Reading a binder interface on a copper chaperone, one change at a time

A small protein that is to grip this target must solve two chemical problems at once. Part of the surface is greasy, with exposed methionines on the strands and a loop rich in leucine and proline. Close by lies a polar patch with an arginine, histidines and a serine, where buried groups need charge or hydrogen-bonding partners. The target is the copper chaperone PCu(A)C from Saccharobesus litoralis, and the binder is a minibinder of 84 residues. Every structure and every outcome below was computed, not measured, so experiments might disagree.

Target sequence: MKNKETNLKSLFLYPLLKAFGCCLALVSSLAWANLTFENAHVRLLPPNVKNTAAFVSITNTGQEGICLVKAWGDKSQTVEFHDHIMQNDMMKMVHVPRVHIAAGETVTLQSGSLHLMLLNLTEKLKLGDSVTFTLEDDTEKRYTFSATVEKVQSSVSHGHKHHHH
Starting binder sequence: DELDKPIMEINGRPVTLREALALYKKYVALMRKHGLEPEDVPDDLDDDNFDKLELPEELKEDFYNNPDLAAAMAARIIEAMEKR

The two are predicted to dock like this:
């Protein structure tokens, strides 16, 4: 019964393997959770529109600053960070190559400010569809989140009564 | 004339307030045709003078393919109209 001695050595390793696996799971969870994502959504637009925007609140839960430098999505050829600037009294949409998030900071990507642009959609988006994004920081760490395709909620419409006489 | 002042840039091209009003009026119509509502609708879009403006085809194409410009355009129109 020589297999029993081999199994006995495996039995001595079994508790260490379980403890090691638990430690790896804990460490992996901490490394995985350096960014959290809230209220992630993609703007639903008319058919045949090639591009759209995505919005999300990003919180850095770690102890070090994170600088995001790349983005991808599963529903477009390209994803970029964009923002709006005023130059010579003109609004200009610009590509933002770096987004810095200090430790404990929340950066909100929203309409009319910093946001994600989905360039050249690879399929038609429908209400309630899920879009998966991957962000990469300047140390090549990657972060993944999902966003839902939603209609723009026009709470402003209740405040736009016509003044026309 | 304030309507002929540039208020934004689309694909490197300055866009006047007059052009922006005409573009945004057409955008609102397109959105509503598909059962969608824009975030902001300026009160002054009902002026039929903007229906008469002929817009370059490439400007219309650049605008409609960049729908986040629509939100920025609405905000700029509202700001420019409020300063009158």
């Amino acid at each position: 019964m020589k297999n029993k001695e081999t199994n006995l050595k495996s039995l001595f390793l079994y508790p260490l393997l379980k403890a090691f696996g638990c430690c790896l799971a804990l460490v992996s969870s901490l490394a995985w959770a350096n960014l959290t994502f809230e209220n992630a959504h993609v703007r639903l637009l008319p058919p045949n529109v090639k591009n759209t925007a995505a919005f999300v609140s990003i919180t850095n839960t770690g102890q070090e600053g994170i600088c995001l430098v790349k983005a991808w999505g599963d529903k477009s050829q390209t994803v970029e960070f964009h923002d709006h600037i005023m130059q010579n009294d003109m609004m200009k949409m610009v590509h933002v190559p770096r987004v810095h998030i200090a430790a404990g900071e929340t950066v909100t990507l929203q309409s009319g400010s910093l946001h994600l642009m989905l360039l050249n959609l690879t399929e038609k988006l429908k209400l309630g569809d899920s879009v998966t994004f991957t962000l990469e920081d300047d140390t090549e760490k990657r972060y993944t989140f999902s966003a839902t395709v939603e209609k723009v909620q026009s709470s402003v419409s209740h405040g736009h009564k016509h003044h026309h006489h | 004339d304030e309507l002929d002042k540039p208020i934004m840039e689309i694909n490197g091209r300055p866009v006047t307030l007059r052009e922006a009003l005409a573009l945004y009026k057409k955008y609102v119509a397109l959105m509503r045709k598909h059962g969608l509502e824009p975030e902001d609708v300026p009160d002054d879009l009902d002026d039929d003078n903007f229906d008469k403006l002929e817009l370059p085809e490439e400007l219309k194409e650049d605008f409609y393919n960049n729908p986040d410009l629509a939100a920025a355009m609405a905000a700029r129109i509202i700001e420019a109209m409020e300063k009158r």

In the starting design, the binder's first strand paired with the target through backbone hydrogen bonds from Ile7 and Glu9 to Met91. Helix 1 and the loop after it, including Leu30, Met31, His34 and Leu36, covered the target's loop around Pro46. Helix 4 lay across the strands, with Asp68 facing the polar patch. Each trial altered two binder residues of the working design, the best found so far.

Trial 1 combined Glu39 to Gln with Asn66 to His. It scored level with the working design, which stayed as it was. Glu39, in a loop, had formed a salt bridge with the target's Arg43 and a hydrogen bond to Ser111; Gln39 kept only faint contact with Ser111 and its neighbors. His66 now packed on Met93, which may have offset the loss of charge pairing.

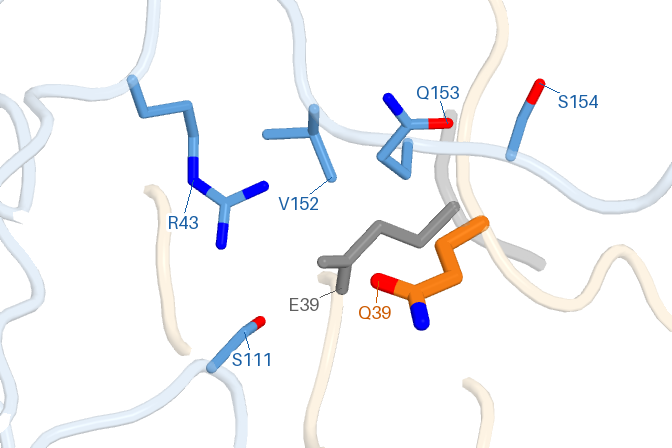
Close-up of Glu39 to Gln, old side chain gray and new one orange, with target residues Arg43, Ser111, Val152, Gln153 and Ser154 in blue. Throughout, dashed lines are the polar contacts of just the one model drawn; the discussion ignores those that don't recur across predictions.

Trial 2 paired Glu39 to Lys with Pro67 to Phe. The result scored far below the working design and was dropped. Glu39 was the partner of Arg43, while Pro67, at the start of helix 4, packed on Leu45, Asn51 and Thr52. The model gave no trustworthy pose for the variant, so its new contacts cannot be read. Placing lysine's positive charge near Arg43 probably hurt, but the share due to Phe67 is unknown.

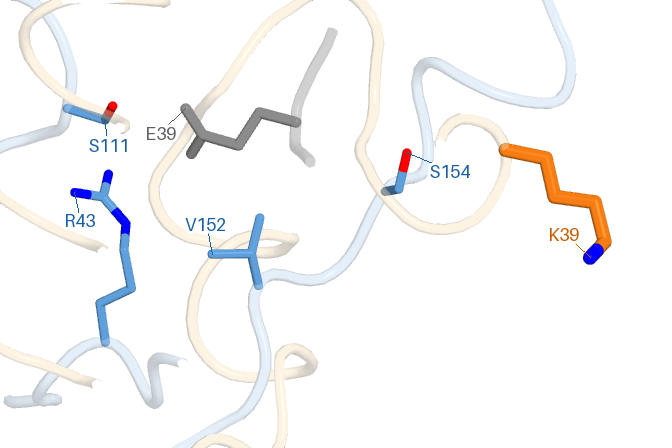
Close-up of Glu39 to Lys, the variant laid onto the earlier design's pose, with target residues Arg43, Ser111, Val152 and Ser154.

Trial 3 changed Leu30 to Glu and Met31 to Phe, neighbors on helix 1. It scored below the working design, so neither was kept. Glu30 still touched Pro46, and Phe31 still packed on Leu45 and Pro46, as Met31 had. Elsewhere, the backbone hydrogen bond from Glu39 to Ser154 disappeared. A likely reason is that a charged Glu30 suits nonpolar Pro46 poorly, though the two changes were not separated.

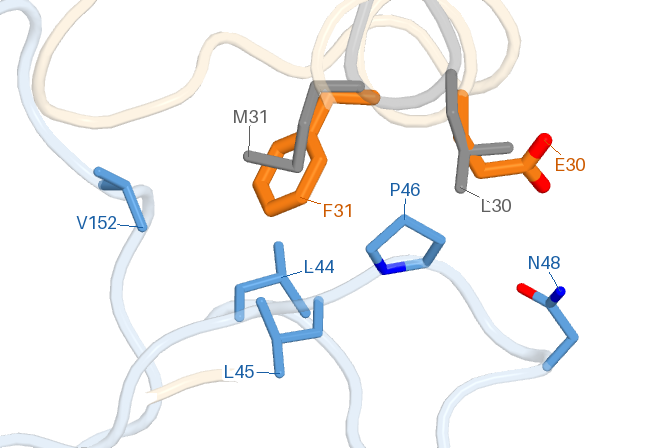
Close-up of Leu30 to Glu and Met31 to Phe, with target residues Leu44, Leu45, Pro46, Asn48 and Val152.

In trial 4, Glu37 became Ile and Arg76 became Phe. The score came out level, and the working design stood. Arg76, on helix 4, had packed on Met86 and Met91 and hydrogen-bonded to the backbone of Asp89; Phe76 only grazed Met86. The whole pose shifted: Glu39 lost Arg43, Ser111 and Val152, while Pro38 gained packing on Val152 and Gln153. The contacts do not show plainly why so much rearrangement cost so little.

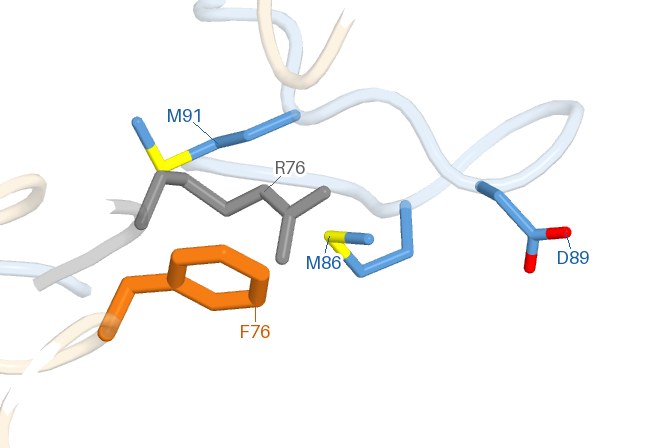
Close-up of Arg76 to Phe, with target residues Met86, Asp89 and Met91.

Trial 5 brought in His34 to Asp and Asp43 to Ser, and it scored below the working design, which was retained. His34, on helix 1, had packed on Pro46 and Pro47; Asp34 reached only Pro46. Asp43 had merely brushed His162, and Ser43 made no steady contact. The backbone hydrogen bond from Glu39 to Ser154 was also lost. Swapping an aromatic ring for a small charged group beside two prolines is the more plausible cause.

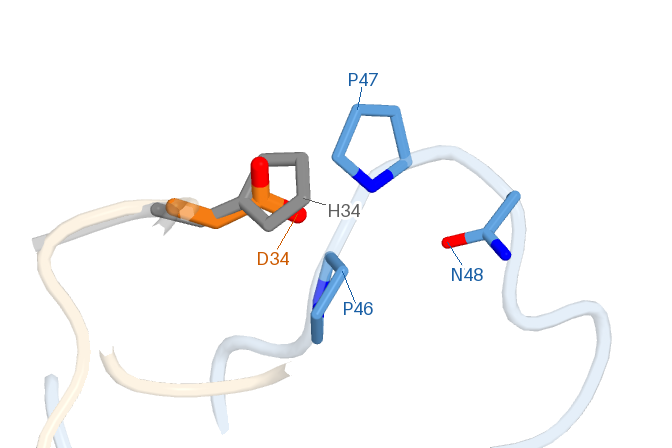
Close-up of His34 to Asp, with target residues Pro46, Pro47 and Asn48.

Trial 6 put together Asp43 to Glu and Pro67 to Leu. It scored far below the working design and went no further. Asp43 had little contact to lose, whereas Pro67 packed on Leu45, Asn51 and Thr52. No reliable pose emerged for the variant. Leucine is as nonpolar as proline, so greasiness alone does not explain the drop; proline's rigidity at the start of the helix may matter.

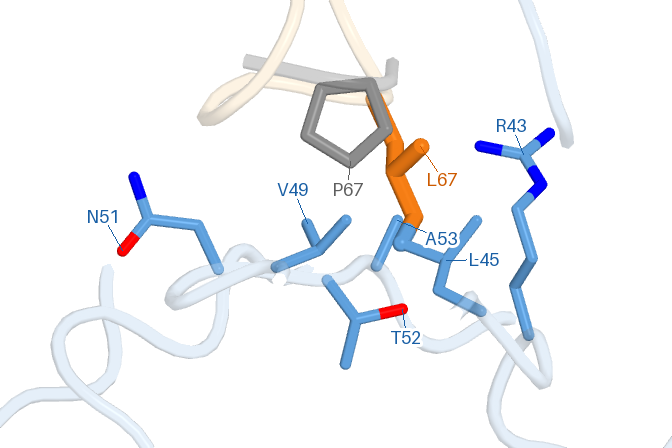
Close-up of Pro67 to Leu, with target residues Arg43, Leu45, Val49, Asn51, Thr52 and Ala53.

Trial 7 tested Pro38 to Met with Leu69 to Ile. The pair scored level, leaving the working design unchanged. Met38 gained a backbone hydrogen bond to Ser154, where Pro38 had made only light contact. On helix 4, Ile69 packed on Met93 just as Leu69 had. The two side chains are similar in size and both nonpolar, which fits the unchanged score.

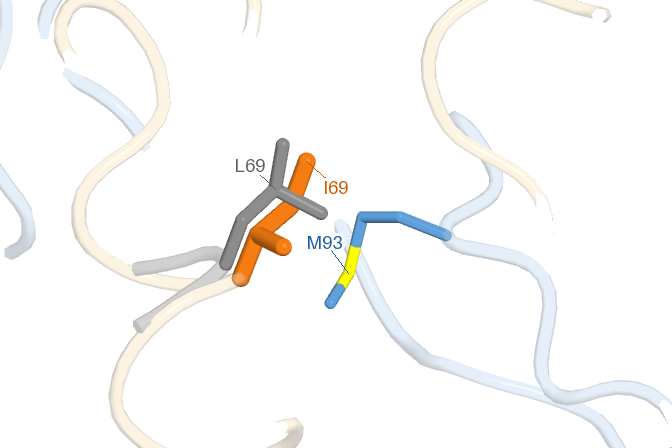
Close-up of Leu69 to Ile, with target residue Met93.

Trial 8 joined Leu36 to Lys and Ala72 to Gly. This scored below the working design, and both were discarded. Leu36 had covered Leu44, Leu45, Pro46 and Lys151, but Lys36 kept only Pro46. Gly72 lost the packing of Ala72 on His84 and Met91. Asp68 gained a hydrogen bond to Ser111, while Glu39 lost its own there and Met31 lost Leu45. A charged side chain is probably a poor cover for two leucines, though Gly72 may share the blame.

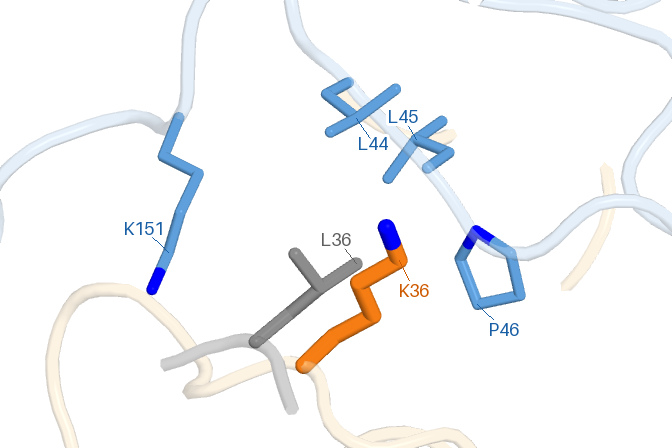
Close-up of Leu36 to Lys, with target residues Leu44, Leu45, Pro46 and Lys151.

In trial 9, Met31 was changed to Lys and Asp40 to Phe. The variant scored below the working design, which remained in place. Met31 had packed on Leu45 and Pro46, and Lys31 barely met Pro46. Position 40 had no steady target contact before or after. The loss of nonpolar cover at 31 is therefore the likelier cause.

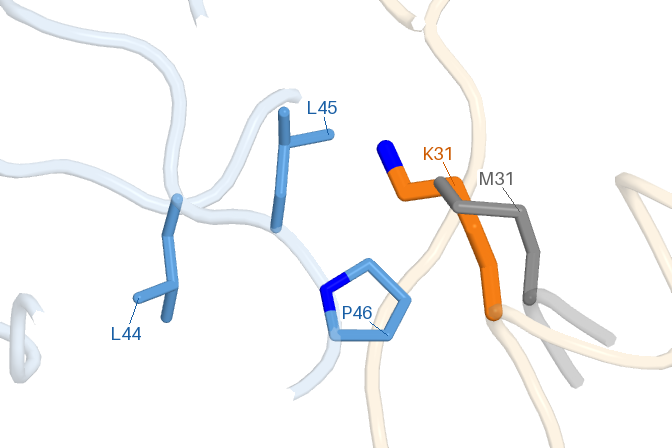
Close-up of Met31 to Lys, with target residues Leu44, Leu45 and Pro46.

Trial 10 set Asp43 to Tyr beside Pro67 to Leu. It scored far below the working design and was rejected. Once more the model offered no dependable pose, so nothing can be said of new contacts. Leu67 was common to this trial and trial 6, while residue 43 differed, which points toward position 67 without proving it.

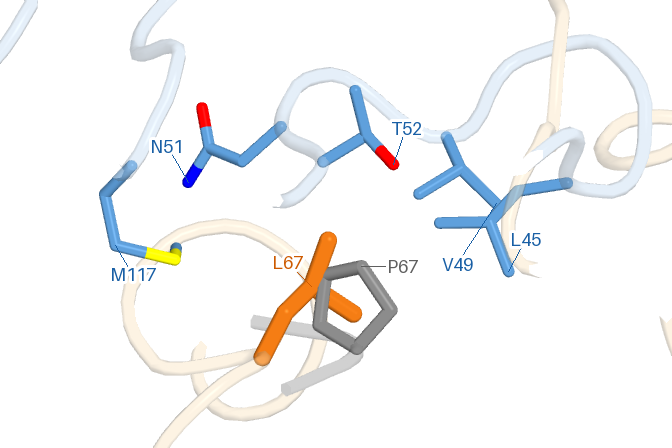
Close-up of Pro67 to Leu, the variant laid onto the earlier design's pose, with target residues Leu45, Val49, Asn51, Thr52 and Met117.

Trial 11 tried Met8 to Leu and Asp43 to Glu. They scored level, and the working design was kept. Leu8, on strand 1, packed on Met91 as Met8 had, one nonpolar side chain replacing another. Glu43 made no steady contact. Because Glu43 was tolerated here, the large drop in trial 6 more probably came from Leu67.

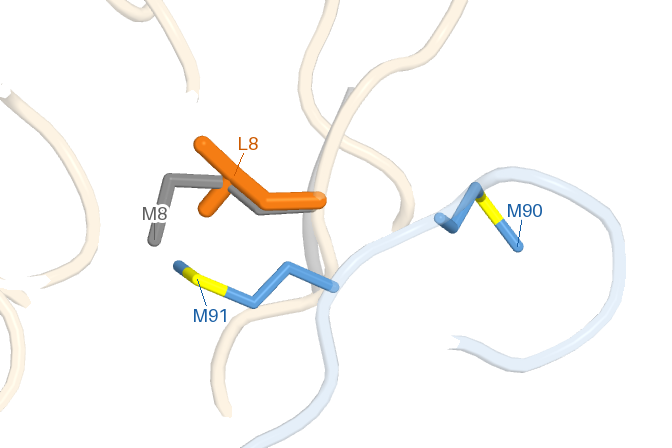
Close-up of Met8 to Leu, with target residues Met90 and Met91.

Trial 12 placed Asn66 to His alongside Asp68 to Glu. It scored above the working design and replaced it, so both changes were carried forward. Asp68 had hydrogen-bonded to His84 and His115. Glu68 instead formed a salt bridge with Arg43, hydrogen bonds to Ser111 and the backbone of Gly112, and packing on Ala53, Phe55, Ser111 and His115. His66 packed on Met93, as in trial 1. Glutamate's extra length probably let its charge reach Arg43, though His66 may have contributed.

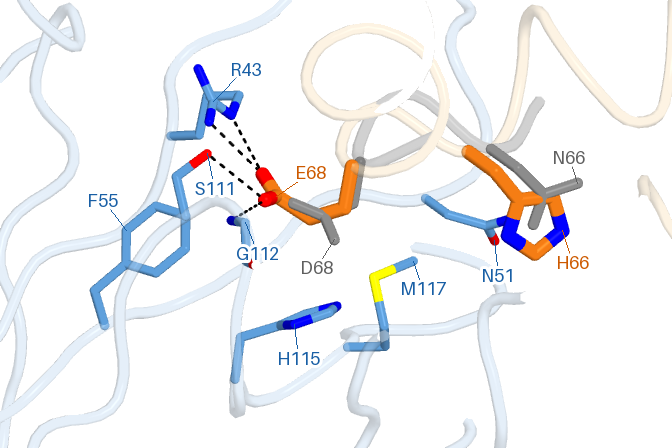
Close-up of Asn66 to His and Asp68 to Glu, with target residues Arg43, Asn51, Phe55, Ser111, Gly112, His115 and Met117.

Trial 13, built on that new working design, changed Glu61 to His and Glu82 to Val. It scored level and was not adopted. Glu61, on helix 3, had a salt bridge with Lys50 that His61 did not replace, and Asn65 stopped packing on Lys50. Glu39 regained its backbone hydrogen bond to Ser154, and residue 82 touched nothing steadily in either form. The Lys50 salt bridge perhaps counted for little in the prediction.

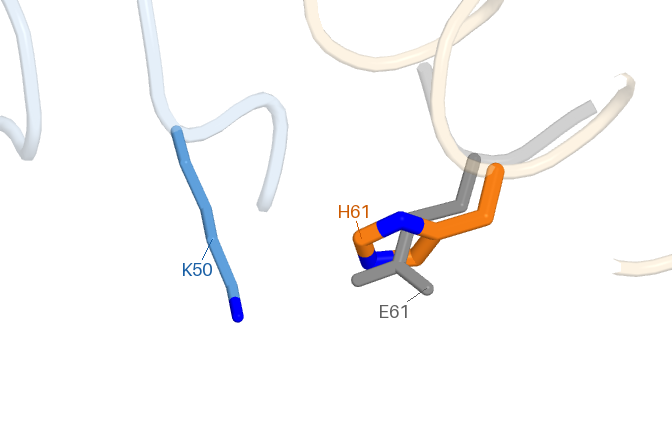
Close-up of Glu61 to His, with target residue Lys50.

Trial 14 introduced Leu30 to Phe and Asn65 to Gln. The variant scored above the working design and took its place, with both changes retained. Leu30 had only skimmed Pro46, whereas Phe30 packed on Pro46 and Val49. Gln65 hydrogen-bonded to the backbones of Asn48 and Lys50, where Asn65 had reached only that of Lys50; the backbone hydrogen bond to Asn51 persisted. Pro14 also gained Met90, while Glu61 lost Lys50 and Glu68 lost the backbone of Gly112. Larger side chains at both positions probably helped, but their shares cannot be divided.

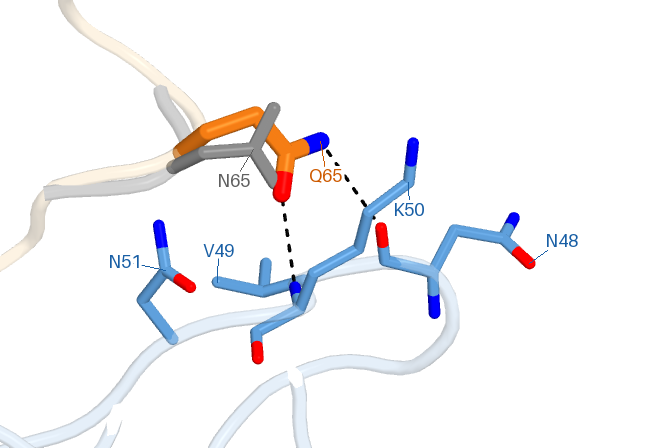
Close-up of Asn65 to Gln, with target residues Asn48, Val49, Lys50 and Asn51.

Trial 15 combined Asp43 to Glu with Glu68 to Leu. It scored far below the working design and was set aside. Leu68 still packed on Ala53, Phe55 and His115, but the salt bridge with Arg43 and the hydrogen bond to Ser111 were gone. Pro14 lost Met90, and Gln65 lost the backbone of Asn48. Glu43 had been tolerated in trial 11, so the likelier cause is that uncharged leucine left Arg43 without its partner at 68.

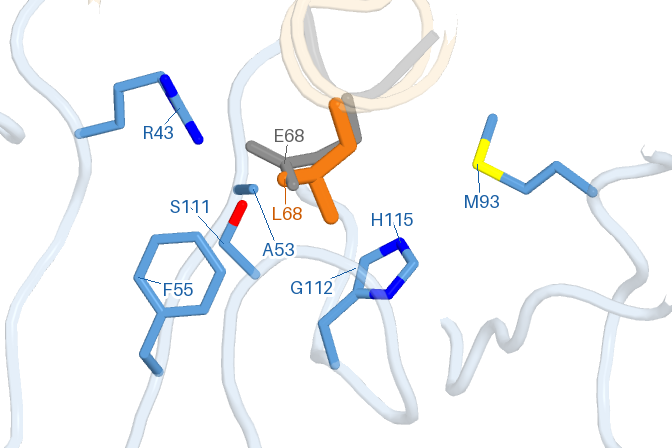
Close-up of Glu68 to Leu, with target residues Arg43, Ala53, Phe55, Met93, Ser111, Gly112 and His115.

The best design overall was therefore that of trial 14, carrying Phe30, Gln65, His66 and Glu68. It scored far above the starting design, and its interface was predicted with confidence.

Final binder sequence: DELDKPIMEINGRPVTLREALALYKKYVAFMRKHGLEPEDVPDDLDDDNFDKLELPEELKEDFYQHPELAAAMAARIIEAMEKR

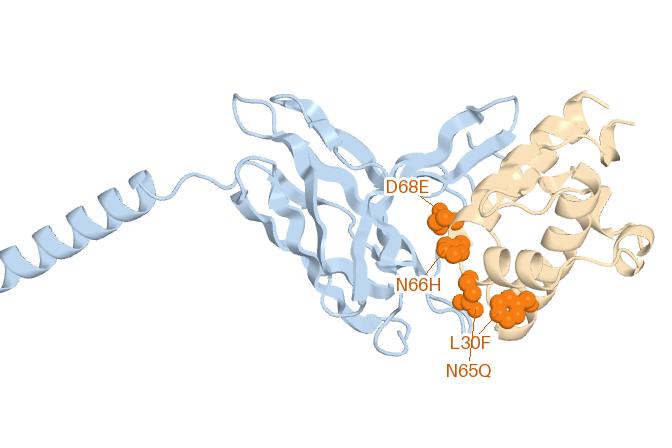
The whole final complex, target pale blue and binder pale orange, with the side chains that differ from the start as orange spheres.

What, then, does this target want from a binder? The predictions favor a glutamate at 68, long enough to pair with Arg43 and hydrogen-bond to Ser111; aspartate there lacked the salt bridge, and leucine appeared costly. They favor nonpolar or aromatic cover over the loop around Pro46: phenylalanine at 30, methionine at 31, histidine at 34 and leucine at 36. Charged replacements at these four positions all came in lower-scoring pairs, though never alone. Proline at 67 looks best left in place, since every variant without it fell far. Glutamine at 65 and histidine at 66 came with gains, but neither was tested by itself. Along strand 1, the backbone pairing with Met91 ran through the final design, and position 8 accepted either methionine or leucine, just as 69 accepted leucine or isoleucine against Met93. At 39, glutamate pairs with Arg43, yet glutamine was tolerated alongside His66; lysine is the doubtful choice. The main things to avoid are charge against the leucine and proline loop, and an uncharged side chain at 68 facing Arg43.